# Nanobody edits at the interface with a DUF771 domain-containing protein

Target, a DUF771 domain-containing protein: MSTKTFWYMDDLIEEVGRGRKWIKDNILNIPRFKKEIEEFSHYPINNNDEYIFVGSKMKKWLEDNFKEIERFKYM

Starting nanobody (VHH): QVQLQESGGGLVQAGGSLRVSCAASGRTSDIGTTAWFRQAPGKEREFLAAMVWGTILLYGDSVRGRFTISRDYAKNSVDLQLDGLRPEDTAVYYCAAQSKASASRRSGYFDYWGQGTQVTVSS

Here is the predicted structure of the unmutated complex.
């Protein structure tokens, strides 16, 4: 199954297996991670906006960073 | 219905530049996203760039810094500027669009496709 061109928050929730708040707090808004992710994504600027990611890049980023993300949950 | 037509392809020497244009006709107010893809012989179609909701720009990894998506307001087209071209950029370049409904549903798939324009880069 090929990856969708764009991913949104629901795609990210499905891939990570955690809720929206957890993903924002532990992935999307961690400063080191955000610098990398925003190279291939759009972060919302107001309540009427939404996250949009280049799907293949987001999937690859998660695969490459899985261990670091899991470490965060023990701290 | 929306129809998309690419133009601006051709033969260019390595290191050169081309601008490809995507003109839309029909119910063009229904477009939420316009994107560019390419496909070289024997390869899978590759995402290059998109303009989402007319303002959000997203780029594929391999072309960031060399290719630029923009709107030409005089022609009402969505263009892709191809700079620093190399022989491996040789491909058919396709324009694609999502309707506003498809973009709003977050489908990630494209409803309309052009026929493509050939770009050939010689060494």
């Amino acid at each position: 199954m090929s990856t969708k061109t764009f991913w949104y928050m629901d795609d990210l929730i499905e891939e990570v297996g955690r809720g929206r708040k957890w993903i924002k707090d532990n992935i999307l808004n961690i400063p080191r991670f955000k610098k990398e992710i925003e190279e291939f994504s759009h972060y919302p600027i107001n309540n009427n906006d939404e996250y949009i990611f280049v799907g293949s890049k987001m999937k690859k980023w998660l695969e490459d960073n899985f261990k670091e993300i899991e470490r965060f949950k023990y701290m | 219905q929306v129809q998309l037509q690419e133009s601006g392809g051709g033969l260019v020497q390595a290191g050169g530049s081309l601008r490809v244009s995507c003109a839309a006709s029909g119910r063009t107010s229904d477009i939420g996203t316009t994107a560019w893809f390419r496909q070289a012989p024997g390869k899978e179609r590759e995402f290059l760039a998109a303009m989402v909701w007319g303002t959000i720009l997203l780029y594929g990894d391999s072309v960031r810094g060399r290719f630029t998506i923009s709107r030409d307001y005089a022609k009402n087209s969505v263009d892709l500027q191809l700079d620093g071209l190399r022989p491996e950029d040789t491909a058919v370049y396709y324009c694609a669009a999502q309707s506003k409904a498809s973009a709003s549903r977050r489908s990630g798939y494209f409803d309309y496709w052009g026929q493509g324009t050939q770009v050939t880069v010689s060494s």

The site consisted mostly of target loops. In the starting model, target Phe6 was surrounded by binder Thr33, Phe47, Ala50, Val52, Leu58 and Phe110, while binder Arg64 and Asp61 met the helical target residues Glu39 and Lys57, respectively. Numbering is sequential along each chain and follows no antibody scheme.

All structures and binding effects were computed, and none was tested experimentally. Each variant was built on and compared with the reference, the best design up to that point.

## Y59M and R106V

Y59M and R106V were evaluated together, and the variant was predicted to bind far more loosely than the reference. In CDR3, binder Arg106 had formed a salt bridge with target Glu50, lain against Tyr8 and hydrogen-bonded through its backbone to Lys4. Tyr59, in CDR2, had only grazed target Val54. The variant could not be placed reliably. Losing the long, charged arginine was a plausible cause, although the edits were not separated.

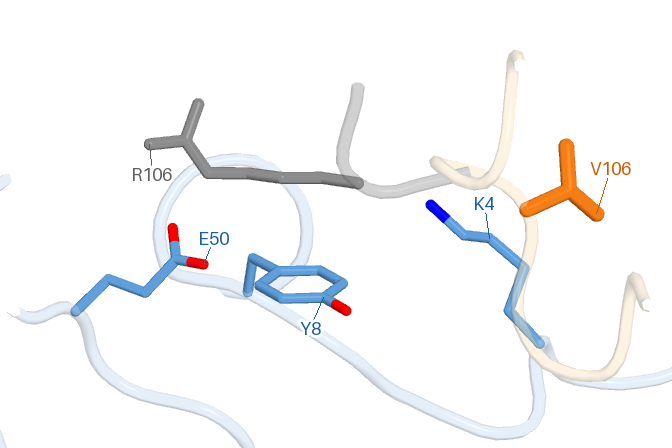
R106V laid onto the earlier design's pose near target Lys4, Tyr8 and Glu50, with the old side chain gray, the new one orange and target residues blue. Each close-up shows one of several predicted models, with close polar atoms joined by dashes; the text goes by what most predictions agree on, which may be fewer bonds.

## I56N and R106F

Engineered into the reference, I56N and R106F greatly loosened predicted binding. No dependable pose emerged. Asparagine replaced a hydrophobic CDR2 side chain that had rested on target His42, and phenylalanine offered no charge for target Glu50. Either change could have been responsible.

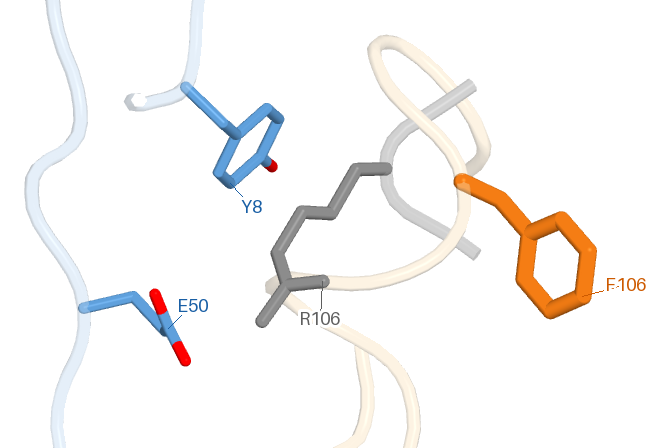
R106F with target Tyr8 and Glu50.

## Y59Q and G108I

The modeled complex suggested that Y59Q with G108I weakened binding. Binder Gln59 brushed target Val54, as tyrosine had. In CDR3, Gly108 had lightly touched target Lys4 and Thr5. Ile108 packed against Lys4, but the backbone hydrogen bond from binder Arg106 to that residue disappeared. A branched side chain may have restricted a loop that needed glycine's flexibility, though Y59Q could also have contributed.

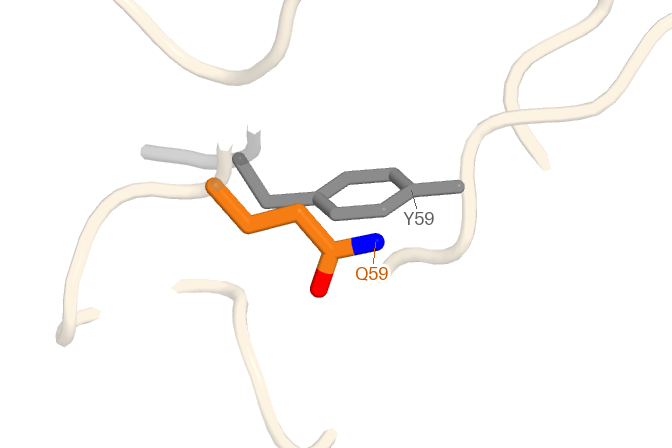
Y59Q, with no target residue near enough to draw.

## Y109T

For the Y109T variant, predicted binding was essentially unchanged, and the reference was kept. Neither tyrosine nor threonine at this CDR3 position held a persistent target contact, consistent with the aromatic ring being dispensable here.

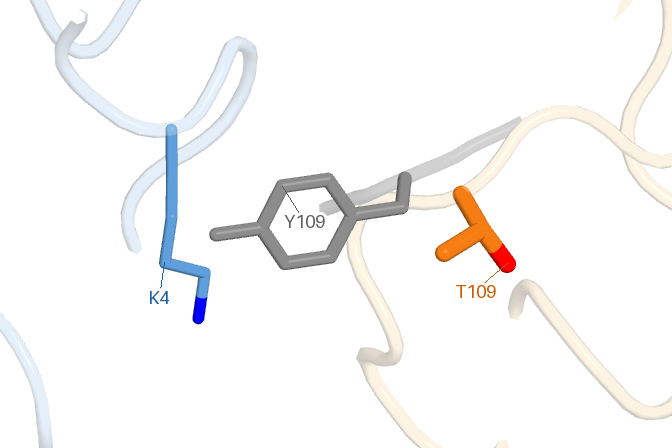
Y109T with target Lys4.

## A103W

In terms of predicted binding, A103W was a step backward. Binder Ala103, in CDR3, had just reached target Tyr8, and the tryptophan variant had no trustworthy pose. The large indole may have crowded this edge of the site.

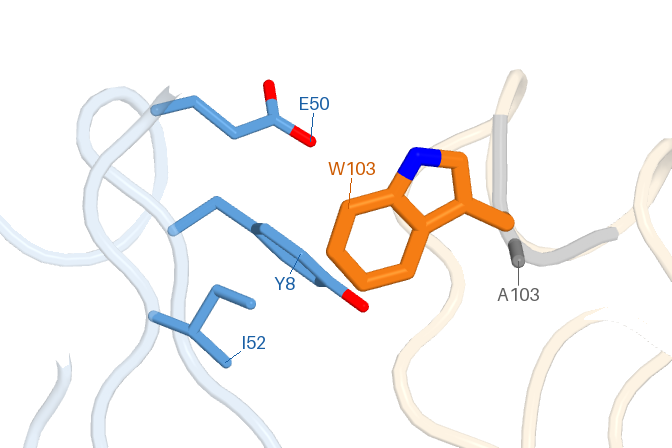
A103W with target Tyr8, Glu50 and Ile52.

## W53R and Q98E

W53R and Q98E together gave a tighter predicted binder, which became the reference. Binder Trp53, in CDR2, had made no lasting contact, whereas Arg53 formed salt bridges with target Asp49 and Glu50. In CDR3, Glu98 skimmed target Phe6 just as glutamine had. The contacts pointed to charge pairing with the acidic loop, but this variant alone could not apportion the gain.

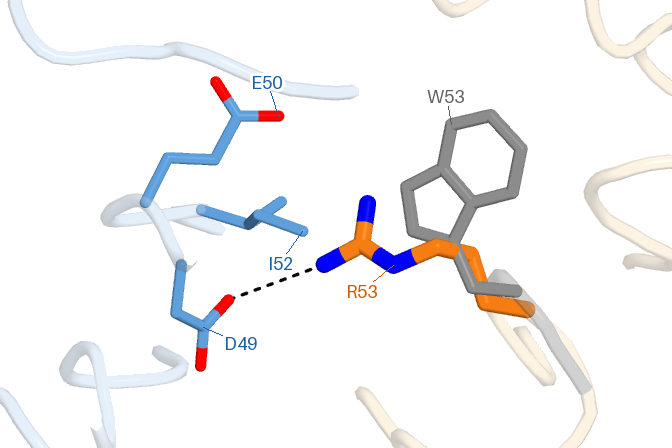
W53R with target Asp49, Glu50 and Ile52.

## S107I

Introducing S107I loosened predicted binding. Serine and isoleucine at this CDR3 position both made only glancing contact with target Lys4, so the contacts left the loss unexplained.

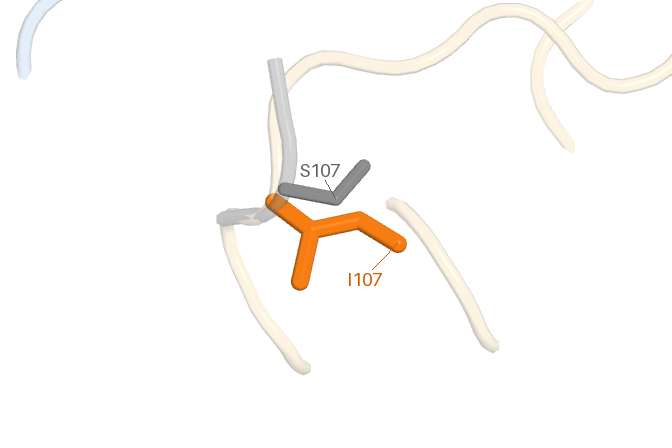
S107I, with no target residue within drawing range.

## R53S

Modeling indicated that R53S weakened binding. The short, neutral serine lost the salt bridges to target Asp49 and Glu50 and found no stable replacement. Because binder Glu98 was retained, this variant supported a contribution from Arg53 itself.

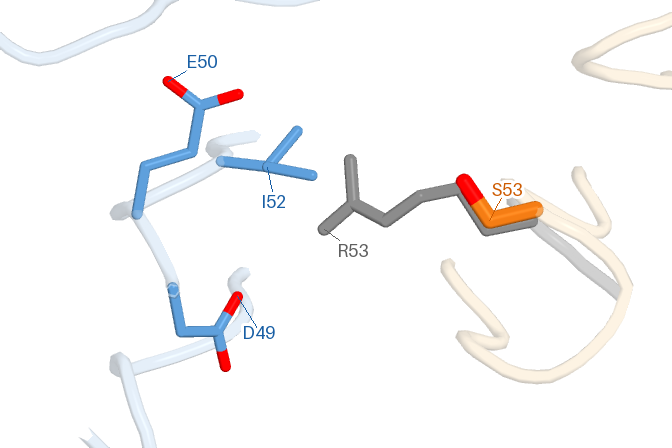
R53S with target Asp49, Glu50 and Ile52.

## I56P

The I56P variant was expected to bind much worse than the reference. Proline gave up the contact with target His42, and elsewhere in CDR2, Val52 left target Phe6 and Leu58 left target Ile52. Binder Phe37 gained packing on target Thr5, and binder Ser107 and Gly108 gained backbone hydrogen bonds to Lys4 and Thr5, respectively. These evidently did not compensate for what may have been a distorted CDR2.

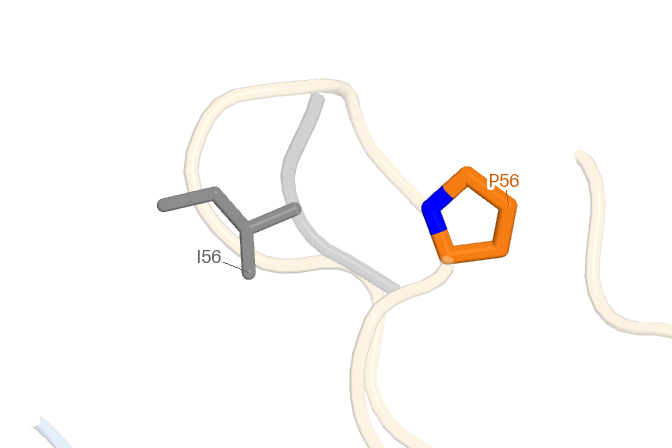
I56P, with the old binder laid onto the new pose and no target residue close enough to draw.

## I56A

For predicted binding, I56A was a large setback. The model could not settle on a credible pose. A lone methyl group was probably too small to replace isoleucine against target His42 or to support the surrounding loop.

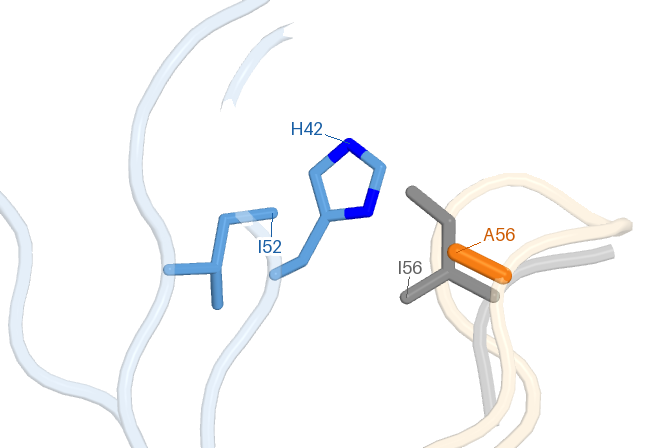
I56A with target His42 and Ile52.

## T33I

T33I produced a looser predicted binder than the reference. In CDR1, Ile33 packed against target Phe6 as threonine had, but binder Val52 lost its contact with the same ring. The larger side chain may have displaced its neighbor in an already full pocket.

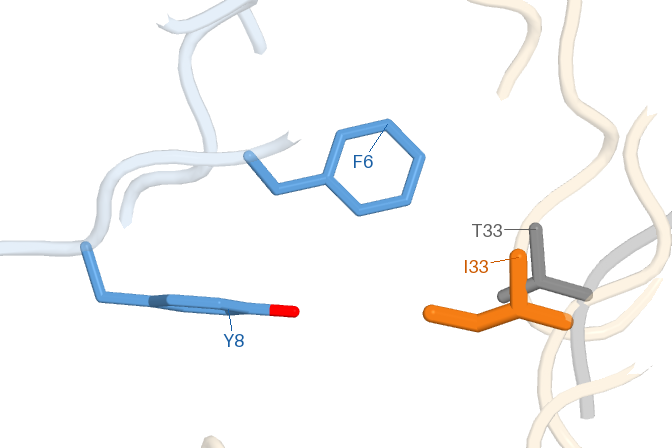
T33I with target Phe6 and Tyr8.

## F110L

Built into the reference, F110L tightened predicted binding and was carried forward. Leucine preserved this CDR3 position's packing on target Thr5 and Phe6. The backbone of binder Ser107 now hydrogen-bonded to target Lys4, and Gly108 paired with the backbone of Thr5 and Phe6. The smaller side chain may have let CDR3 settle closer to this segment, outweighing the loss of the salt bridge between binder Arg53 and target Asp49.

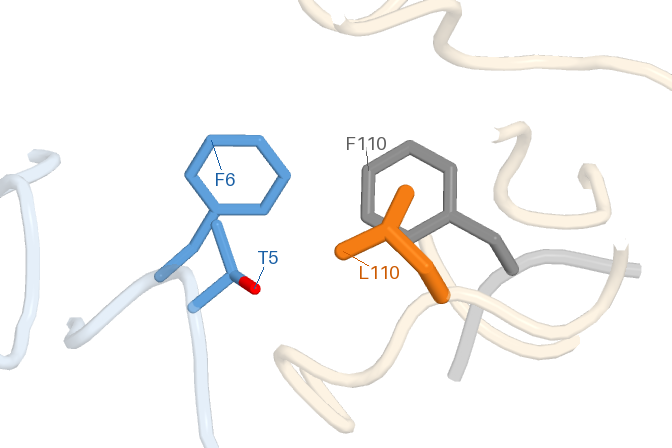
F110L with target Thr5 and Phe6.

## I56T

The model suggested that I56T strengthened binding, and this variant became the reference. Threonine kept the contact with target His42 and added packing on target Ile52, while binder Arg53 gained a hydrogen bond to target Tyr8. Unlike alanine, proline or asparagine, threonine shares isoleucine's β-branching. That shape, in a smaller and more polar form, may have allowed a closer fit.

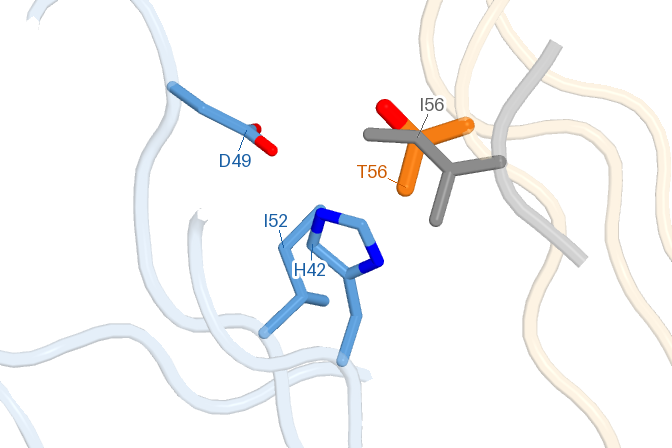
I56T with target His42, Asp49 and Ile52.

## T56H and R106M

With T56H and R106M, the interface was predicted to bind far worse. Binder His56 stayed against target Ile52 and hydrogen-bonded to Asp49, but left His42. Binder Met106 packed on target Tyr8 and Glu50 without being able to form the salt bridge, and binder Arg53 lost its hydrogen bond to Tyr8. The loss of charge at 106, the loss of β-branching at 56, or both may have mattered.

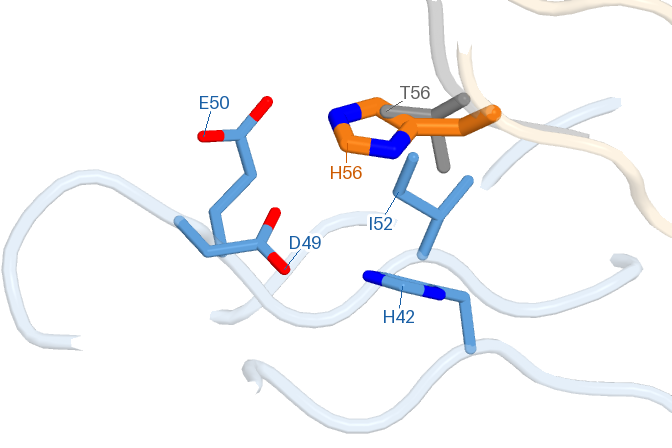
T56H with target His42, Asp49, Glu50 and Ile52.

## V52R

In predicted binding, V52R fell far behind the reference. Binder Val52 had sat against target Phe6 and Ile52. Arginine kept the Ile52 contact, packed on and hydrogen-bonded to Tyr8, and formed a salt bridge with Glu50, but it left Phe6. Although binder Glu98 now packed on Phe6, Arg53 lost its bond to Tyr8 and Thr56 lost target Ile52. The new arginine apparently competed with its neighbors while removing hydrophobic support from the pocket.

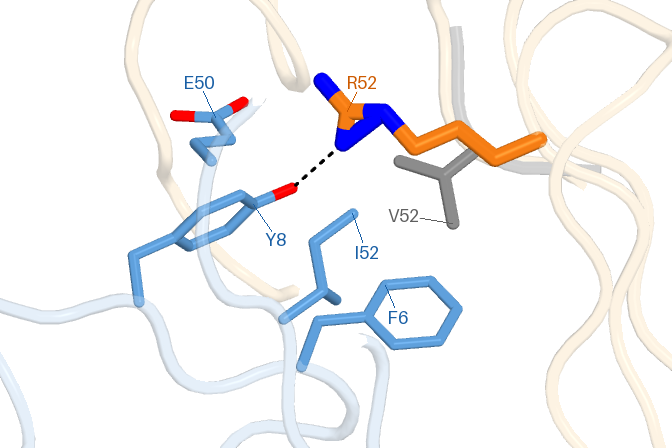
V52R with target Phe6, Tyr8, Glu50 and Ile52.

## L57V and S107R

The combination of L57V and S107R yielded a much looser predicted binder. In CDR2, Val57 lost leucine's faint contact with target His42, which binder Leu58 picked up. Arg107 retained serine's backbone bond to target Lys4 and added packing on Tyr8 and a salt bridge with Glu50. However, binder Arg53 and Arg106 lost their hydrogen bond and packing, respectively, with Tyr8, and binder Phe47 left target Thr5. Another arginine may have overcrowded this patch, but its effect was not separated from that of L57V.

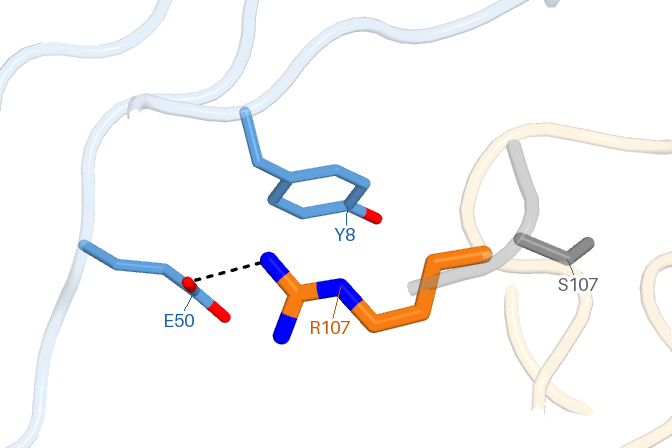
S107R with target Tyr8 and Glu50.

## S99P

Placed in the reference, S99P sharply weakened predicted binding. Neither serine nor proline at this CDR3 position engaged the target consistently. Binder Arg53 gained packing on target Tyr8, but in the framework, Phe47 lost target Thr5 and Asp61 lost target Lys57. Proline may have acted indirectly, reshaping the loop and shifting the whole pose.

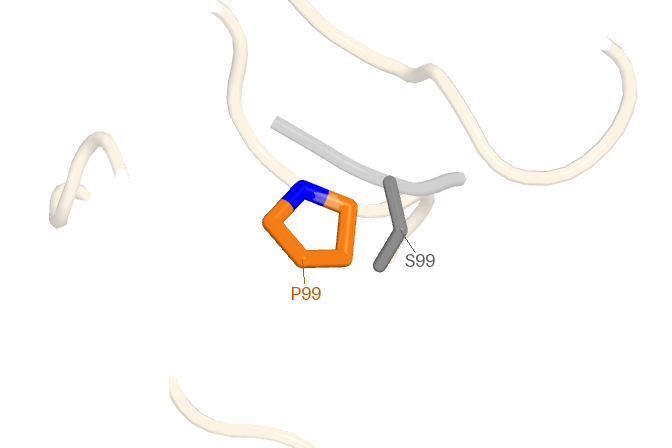
S99P, with no target residue near enough to be shown.

## The resulting design

The best design carried W53R, I56T, Q98E and F110L. It was predicted to bind far better than the starting nanobody, and its modeled interface was of moderate confidence.

Final sequence: QVQLQESGGGLVQAGGSLRVSCAASGRTSDIGTTAWFRQAPGKEREFLAAMVRGTTLLYGDSVRGRFTISRDYAKNSVDLQLDGLRPEDTAVYYCAAESKASASRRSGYLDYWGQGTQVTVSS

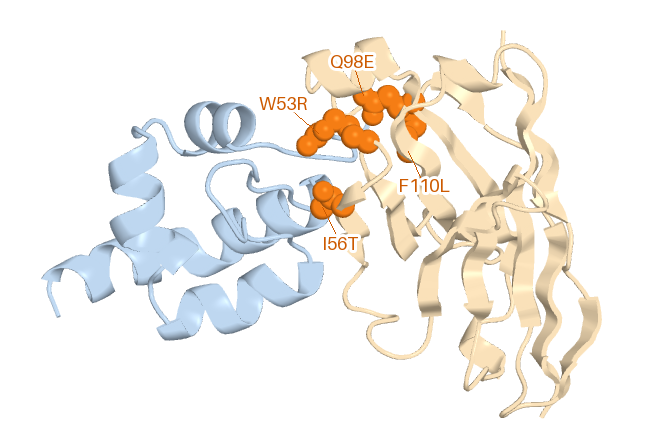
The whole final complex, with the target pale blue, the binder pale orange and side chains that differ from the start as orange spheres.

## What the predictions favored

The predictions favored a snug, largely hydrophobic pocket around target Phe6, formed by binder Thr33, Phe47, Ala50, Val52, Leu58 and Leu110. Leucine was preferred to phenylalanine at 110, accompanied by backbone bonding from binder Ser107 and Gly108 to target Lys4 through Phe6. Against target His42 and Ile52, position 56 did best with a β-branched residue, particularly threonine.

Target Glu50 and Tyr8 were best served by arginines at binder positions 53 and 106, although 106 was only ever changed alongside another edit. Framework Asp61 and Arg64 completed the modeled interface with salt bridges to target Lys57 and Glu39, respectively, and were never varied.

The models argued against bulkier side chains at binder positions 33, 103 and 107, proline at 56 or 99, alanine at 56, and arginine at 52. New contacts were generally a poor trade when they displaced established ones around target Phe6 and Tyr8.